# Side-chain swaps in an antibody Fv against a YqgF-like protein

The target was a YqgF/RNase H-like domain-containing protein from Selenomonadales.

Target sequence: MRDLVIAIDPGREKCGIAVVHKQNGVLYKNIVSTSQLLEAVVLSSRHYQTSLVVLGSGTSSVKAREKLQAANPKLDVVIVDEYRTTDAARIRYWQENPPGGFKRFIPVTMLVPSVPVDDYAAVIIAEKYLYQVR

Starting Fv, with each chain numbered sequentially: VH: EVQLVESGGGLVQPDGSLRLSCAVSGYPNIDSGLWNWIRQTPGKGLEWVASVFGSVMEFYNPSVKGRITISRDGSKNTFYLQMNSLRAEDTAVYYCAKDKNVLEPEGFDVWGQGTLVTVSS VL: DIQLTQSPSSLSASVGDRVTITCRASKSLIYLGDNNLNWYQQKPGRAPKLLIYAASTLQSGVPSRFSGSGSGTDFTLTISSLQPEDFATYYCQQEATSPATFGQGTKVEIK

Predicted complex (target, then binder):
């Protein structure tokens, strides 16, 4: 089982993308347009030297897998369950971007980020894959 | 006919900053291409510096990490190289270049003519 | 980083000669099924010009006297009958892994 993955939080218009190493952590994360997902994956695969792509489950994931594999059949695409991924992504966002002012006294589970967290969702998806027993 | 024209080179002091521009013509949507900066030092040959694809995909040579930012402005058909904390070893001719194919590593098929950056010693 | 070592570093040749330049990579350049080695020609004061990509595919507009071969770690650029306009420096380059890297160059000079 490989220690380095490209993880995707697929969506209709935007996707989260993350490159995560089991030991070295998050090497890259971003939000990309769904129309450029194929290029983002291929460029990330070449730059980080991994062909393992982990997709979150959902209605967009089957189409995304078909598109990726048609473009390069040697990409190894695995689907993982997205259960509670959005909640975990929000918690991770606040861990990396601690709230200021009076908000620091509010539990982060009660705070909603002012920006999309699709990139953090991709990180959570990568971690679900990497840290599960083989 | 895709054409690339660099500008912004010149003489700069150590620890200084400089922004290079690459104007793109003959390409309908700069956001669909993979755009590069490549530099050539006297006697040391060619070195890839950075690449940009779309609005958010940026890749850097580790040798310049933390000092250099690539960006693009689709409304001006231009991409940029912001260089900070410049050192003598950054003295080079800087080329902008286009990847032939975003999906396959088929090299750089269109190059500008280069702009010289000199970091005074 | 993948190192590309070209041989020879320079050579002298006459018009009409067959010229062979080699490029050796420190690691295999096969990635996702492709040989990811490209060749460029550069004349003084000019930008590099792509000659050959994917080890052996001739770029559009490049004369057929140029050819490329090889796989994995060992690659060759051949000029079958050298012409006056071919006196230049030649570089191999890889994009199989990041960072993209270039060979040190091979200068082809008039004998």

All structures and outcomes here are a model's predictions, plausible but untested by experiment.

## CDR-H3 and the light-chain loops

The first variant combined heavy P105->W, light G33->P and light T97->L. The predicted call was reduced binding, so the starting design remained the incumbent. Heavy P105 had rested against target R46, and the larger tryptophan reached V42 and L43 as well. Light L97 lay against target Q49 as the threonine had, while light P33 gave up the glycine's faint contact with target K74. Nearby, light Y31 lost its hydrogen bonds and packing with target S45, which may have offset the added hydrophobic contact.

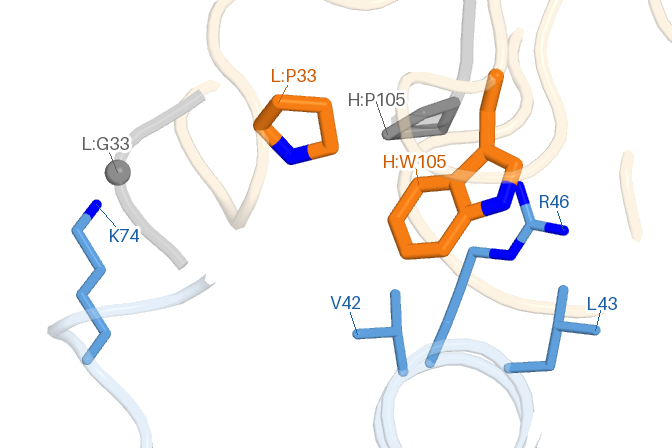
Heavy P105->W and light G33->P near target V42, L43, R46 and K74, with old side chains gray, new ones orange and target residues blue. Throughout, dashed lines are the polar contacts of just the one model drawn; the description keeps to bonds found in a majority of the models.

Pairing heavy P105->W with light A96->Y also lowered predicted affinity, and the incumbent stayed. This time the tryptophan touched only target R46. Light A96 had hydrogen-bonded to target Q49 through its backbone, whereas the tyrosine merely grazed R46. Light Y31 again let go of target S45, though it found a hydrogen bond to N72. The recurrence suggested that a bulky ring at heavy 105 disturbed the neighboring light loop, but the tryptophan was never tested alone.

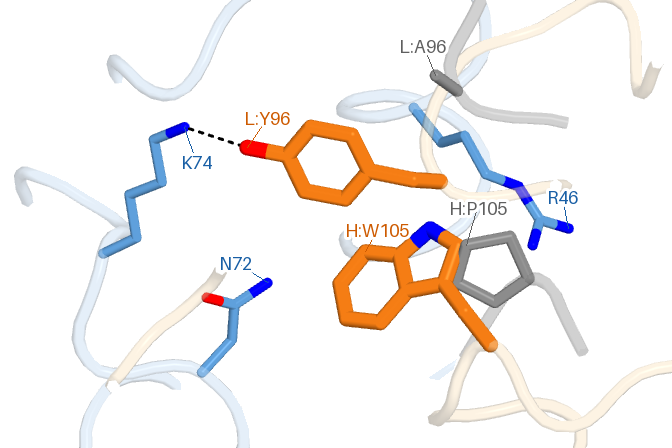
Heavy P105->W and light A96->Y with target R46, N72 and K74.

## The heavy-chain loops around target E39 and L43

With heavy F53->L, heavy V56->L and heavy V102->E, predicted binding deteriorated sharply, leaving the incumbent in place. In the incumbent, heavy F53 in CDR-H2 covered target Q36, E39 and L43, heavy V56 sat against target N30, and heavy V102 in CDR-H3 contacted target E39 and L43. The variant could not be placed reliably on the target, so its contacts were unknown. Losing a broad aromatic face and bringing a negative charge toward target E39 were both plausible costs.

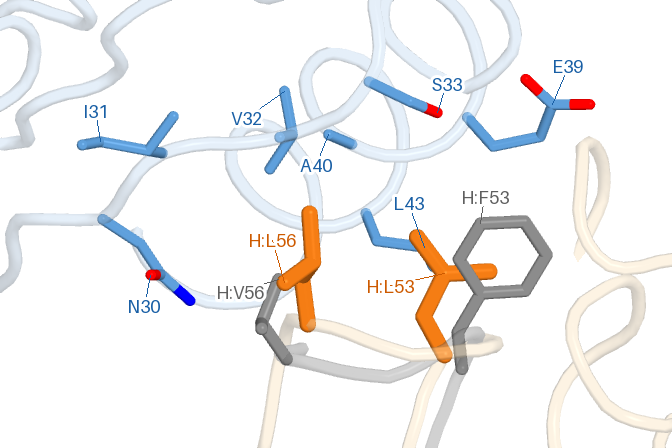
Heavy V56->L and F53->L beside target N30, V32, E39, A40 and L43.

The variant carrying heavy D31->Y, heavy G54->Q and light L32->F seemed, in the model, to bind less strongly than the incumbent and was set aside. Heavy Y31 kept the aspartate's backbone hydrogen bond to target Q36, and heavy Q54 added a hydrogen bond and packing there. Light F32 settled against target N72 and K74, which the leucine had only brushed. However, light Y31 lost its packing on target S45 and Q49 and its bond to the T50 backbone. Gains at the swapped sites may have been paid for next door.

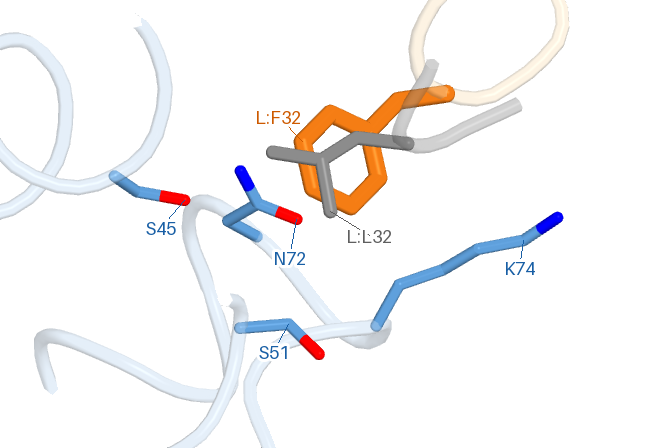
Light L32->F among target S45, S51, N72 and K74.

Heavy V102->W with light S98->L greatly weakened predicted affinity, and neither swap was kept. The tryptophan retained the valine's contacts with target E39 and L43, added V42, and bonded to R46 through its backbone. Yet heavy D31 and F53 came away from target Q36, and heavy L34 from target L43, as though the large ring had shifted the heavy chain. In CDR-L3, light S98 had hydrogen-bonded to target H47. Leucine still lay against H47 but, lacking a polar group, could bond only backbone to backbone.

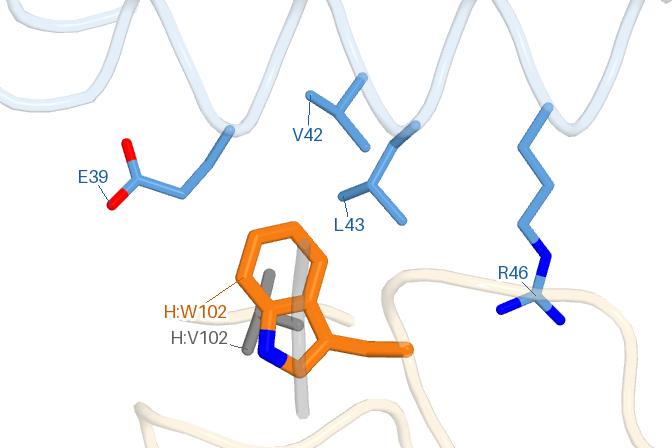
Heavy V102->W with target E39, V42, L43 and R46.

## The loops around target R46 and H47

A variant with heavy L34->P, heavy Y60->F and light S98->V was built from the incumbent. It was predicted to be much the weaker binder and was dropped. Heavy L34 in CDR-H1 had touched target L43, and heavy Y60 had only skimmed target H47. No dependable complex emerged, so explanations were tentative. Proline could have distorted the heavy loop, and valine at light 98 lacked the hydroxyl that serine offered target H47.

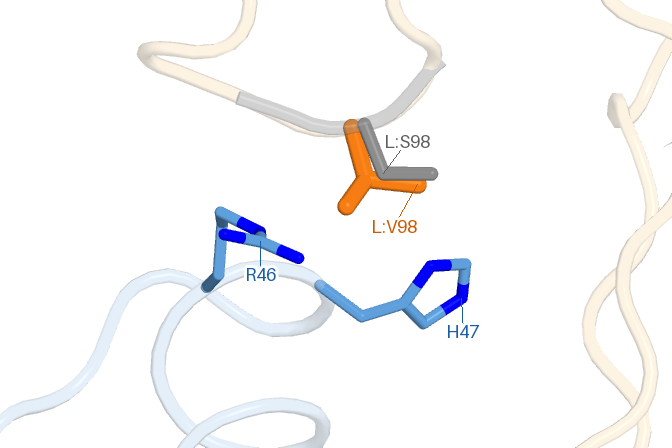
Light S98->V near target R46 and H47, with the variant laid onto the earlier design's pose.

Next came heavy E104->Q with light A100->L. The predicted call was enhanced binding, and this variant became the incumbent. Heavy E104 had been in marginal contact with target R46, light A100 had no lasting contact, and neither replacement touched the target consistently. Changes appeared elsewhere: heavy S55 gained a backbone hydrogen bond to target N30, and heavy V56 shifted its packing from target N30 to V32 and A40. Heavy L34 left target L43, and heavy M57 left target A40. These contacts did not clearly explain the gain.

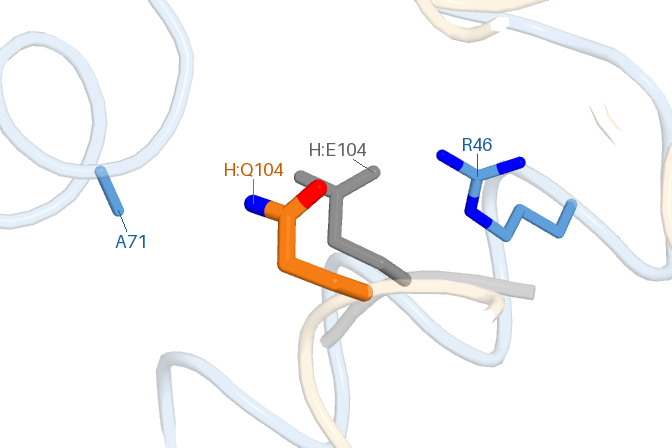
Heavy E104->Q with target R46 and A71.

The swaps heavy M57->W, heavy F59->T and light N36->D reduced predicted affinity relative to the new incumbent and were not kept. The tryptophan retained the methionine's contacts with target Y28, L43 and S44 and added H47 and Y48. Light D36 turned a hydrogen bond with target R46 into a salt bridge. But heavy T59 scarcely reached target H47, where the phenylalanine had covered both H47 and L43. Heavy V102 also lost target L43, and light L32 lost target R46 and L75. The lost nonpolar packing may have outweighed the new charge pair.

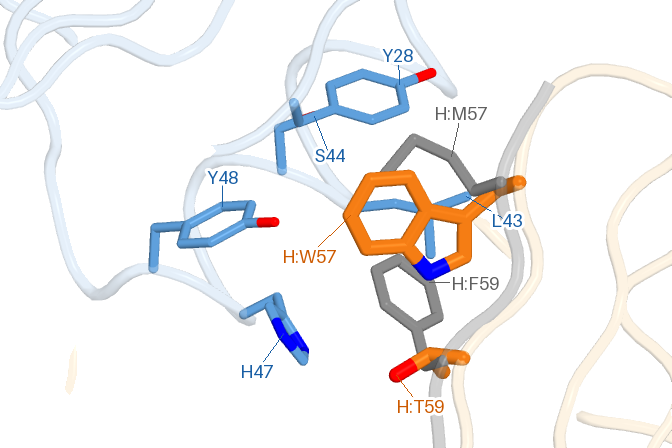
Heavy M57->W and F59->T against target Y28, L43, S44, H47 and Y48.

## CDR-L1 and the target's N72 to L75 loop

For the variant with heavy D31->A and light L32->M, predicted binding deteriorated, and the incumbent held. Heavy A31 kept the hydrogen bond to target Q36, as a backbone interaction allows. In the incumbent, light L32 nestled against target R46, K74 and L75 and bonded to N72 through its backbone. Methionine kept only the K74 contact, suggesting that branched leucine fitted better than a flexible, unbranched chain. Heavy S55 also lost its bond to target N30.

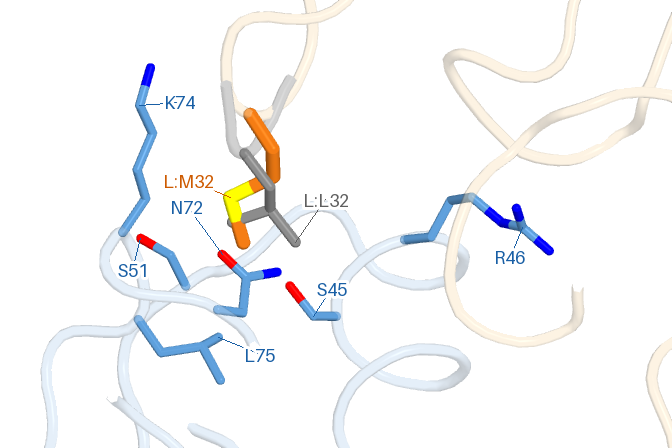
Light L32->M among target R46, N72, K74 and L75.

The variant combining heavy D31->E, light L32->P and light S98->G seemed, by prediction, to bind far less strongly than the incumbent and was discarded. The heavy 31 backbone again held target Q36. Proline at light 32, short and without an amide hydrogen to donate, touched only target K74. Glycine at light 98 bonded backbone to backbone with target H47 but no longer packed against it. Weakening both light-chain sites together may have accounted for the large drop.

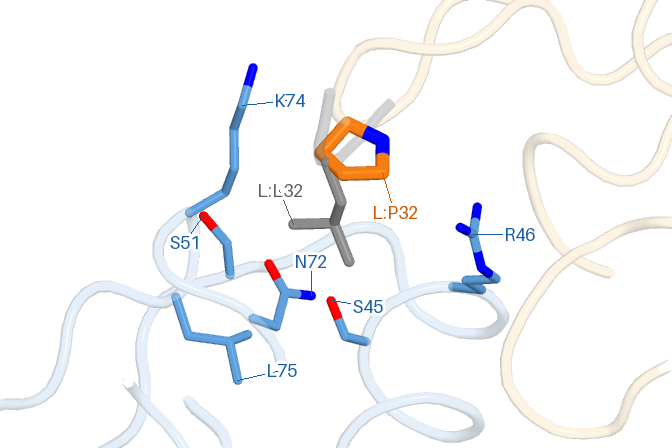
Light L32->P beside target R46, N72, K74 and L75.

Heavy F53->L, light L32->G and light N36->E together weakened predicted affinity severely, so the incumbent remained. The model found no trustworthy binding arrangement. The swaps removed the ring that had covered target Q36, E39 and L43, deleted the side chain that had met target R46, K74 and L75, and altered a hydrogen-bond partner of R46. Any of these could have contributed.

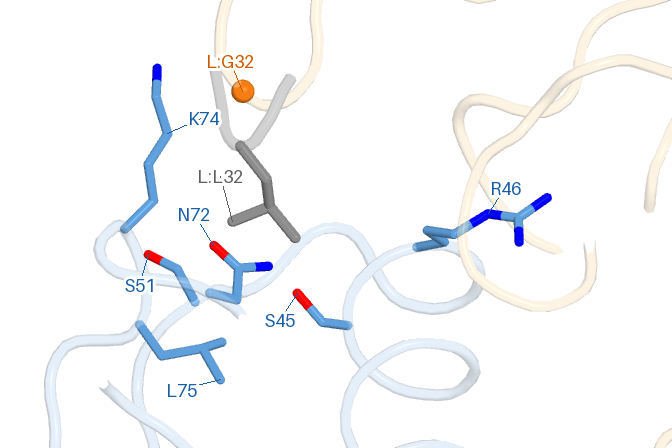
Light L32->G with target R46, N72, K74 and L75.

## Both chains along the target's Q36 to H47 helix

Heavy G33->S, light E95->D and light S98->N were then introduced into the incumbent. The variant was predicted to be the stronger binder and took its place. Heavy 33 still had no lasting target contact, and light 95 still only grazed target R46. Light N98 kept the serine's hydrogen bond and packing with target H47 and added a hydrogen bond to R46, while light T97 gained one to the R46 backbone. Bonds from heavy D31 to target Q36 and heavy S55 to target N30 were lost. An amide bridging neighboring target residues was a plausible source of the gain, though it was not isolated.

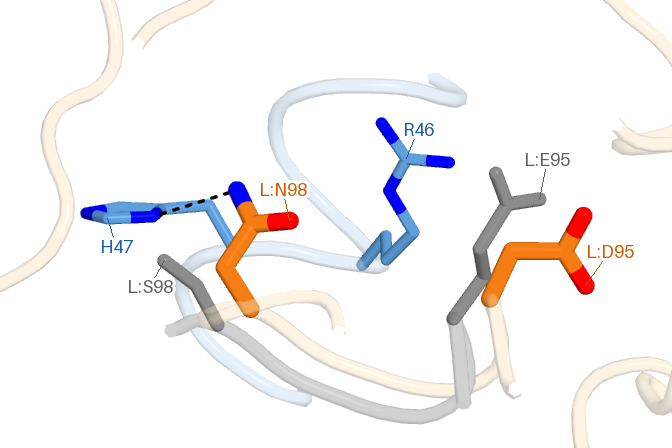
Light S98->N and E95->D near target R46 and H47.

The following variant carried heavy F53->Q, heavy L103->F and light T97->N. The predicted call was greatly reduced binding, and the incumbent stayed. Heavy L103 had rested on target L38 and E39, and light T97 had hydrogen-bonded to target Q49 and the R46 backbone. The variant's position on the target was too uncertain to show new contacts. Every variant lacking heavy F53 had ended this way, which pointed to the ring's importance, although other swaps always accompanied its loss.

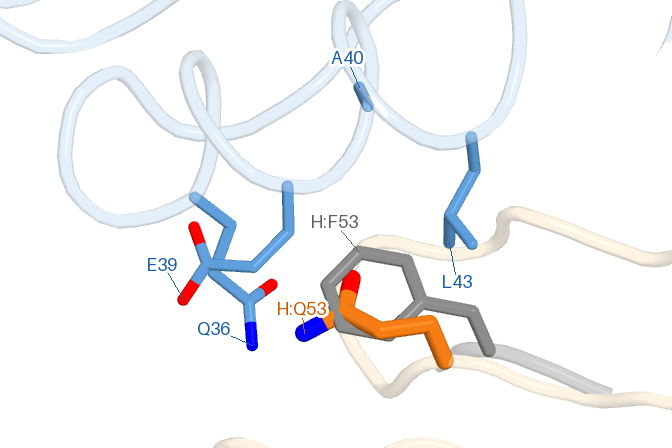
Heavy F53->Q with target Q36, E39, A40 and L43.

The swaps heavy S55->N, heavy L103->A and light Y31->L enhanced predicted affinity, and this variant became the incumbent. Heavy N55 lightly touched target N30, where the serine had made no lasting contact. Heavy A103 kept target L38 but released E39, and heavy P105 gained target V42. Light L31 gave up the tyrosine's hydrogen bonds to target S45 and T50 and its packing on S45 and Q49, lying against R46 instead. Those bonds were evidently dispensable here, so their loss alone may not have explained earlier setbacks. Smaller side chains perhaps seated the loops better, but the contacts did not establish why.

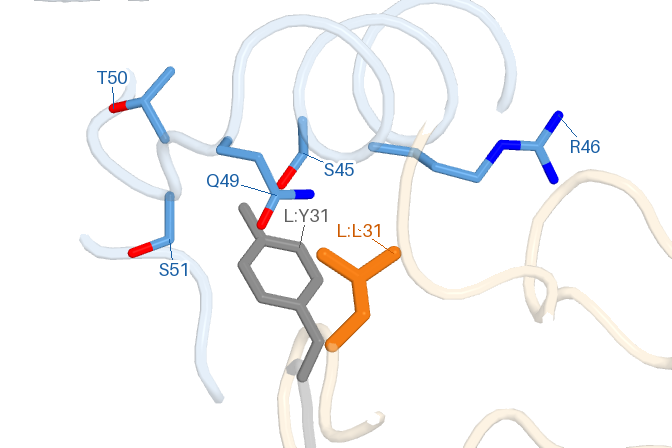
Light Y31->L beside target S45, R46, Q49, T50 and S51.

## The final Fv and its interface

That last incumbent was the best design overall, predicted to bind far better than the start, with a confidently modelled interface. It carried heavy G33->S, S55->N, L103->A and E104->Q, and light Y31->L, E95->D, S98->N and A100->L. In this complex, heavy Q104 hydrogen-bonded to the target A71 backbone and light L100 lay against target R46, contacts not seen when those swaps first entered.

Final sequence: VH: EVQLVESGGGLVQPDGSLRLSCAVSGYPNIDSSLWNWIRQTPGKGLEWVASVFGNVMEFYNPSVKGRITISRDGSKNTFYLQMNSLRAEDTAVYYCAKDKNVAQPEGFDVWGQGTLVTVSS VL: DIQLTQSPSSLSASVGDRVTITCRASKSLILLGDNNLNWYQQKPGRAPKLLIYAASTLQSGVPSRFSGSGSGTDFTLTISSLQPEDFATYYCQQDATNPLTFGQGTKVEIK

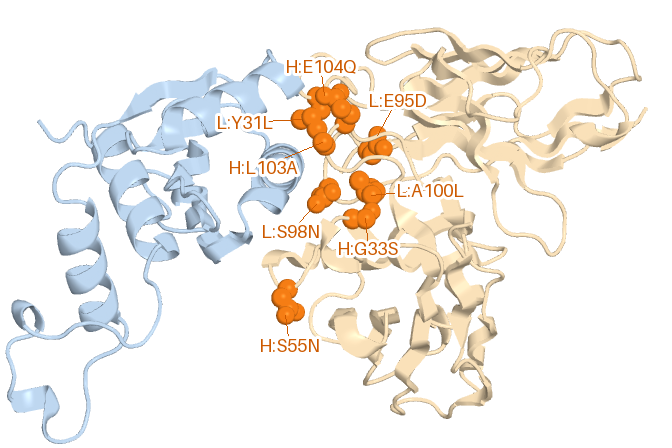
The whole final complex, with the target pale blue, the binder pale orange and side chains that differ from the start as orange spheres.

The predictions favored nonpolar cover around target L43, supplied by aromatic heavy F53 and F59, heavy L34 and M57, and compact heavy V102. Heavy V56 held the target strand at Y28, N30 and V32, while small heavy A103 and P105 sufficed against target L38 and V42. On the light chain, they favored leucines at 31 and 32, against target R46 and the N72 to L75 loop respectively. They also favored a small polar side chain at light 98, with asparagine reaching target R46 and H47, and retention of light A96 and T97 for hydrogen bonds to target Q49.

Since swaps always came in groups, the cautions were inferences too. The predictions disfavored variants that removed the ring at heavy 53 or 59, put tryptophan at heavy 102 or 105, or placed glutamate at heavy 102 near target E39. The same held for replacing light L32 or heavy D31, or making light 98 nonpolar. Extra contacts at a swapped site were a poor guide when neighboring residues lost theirs.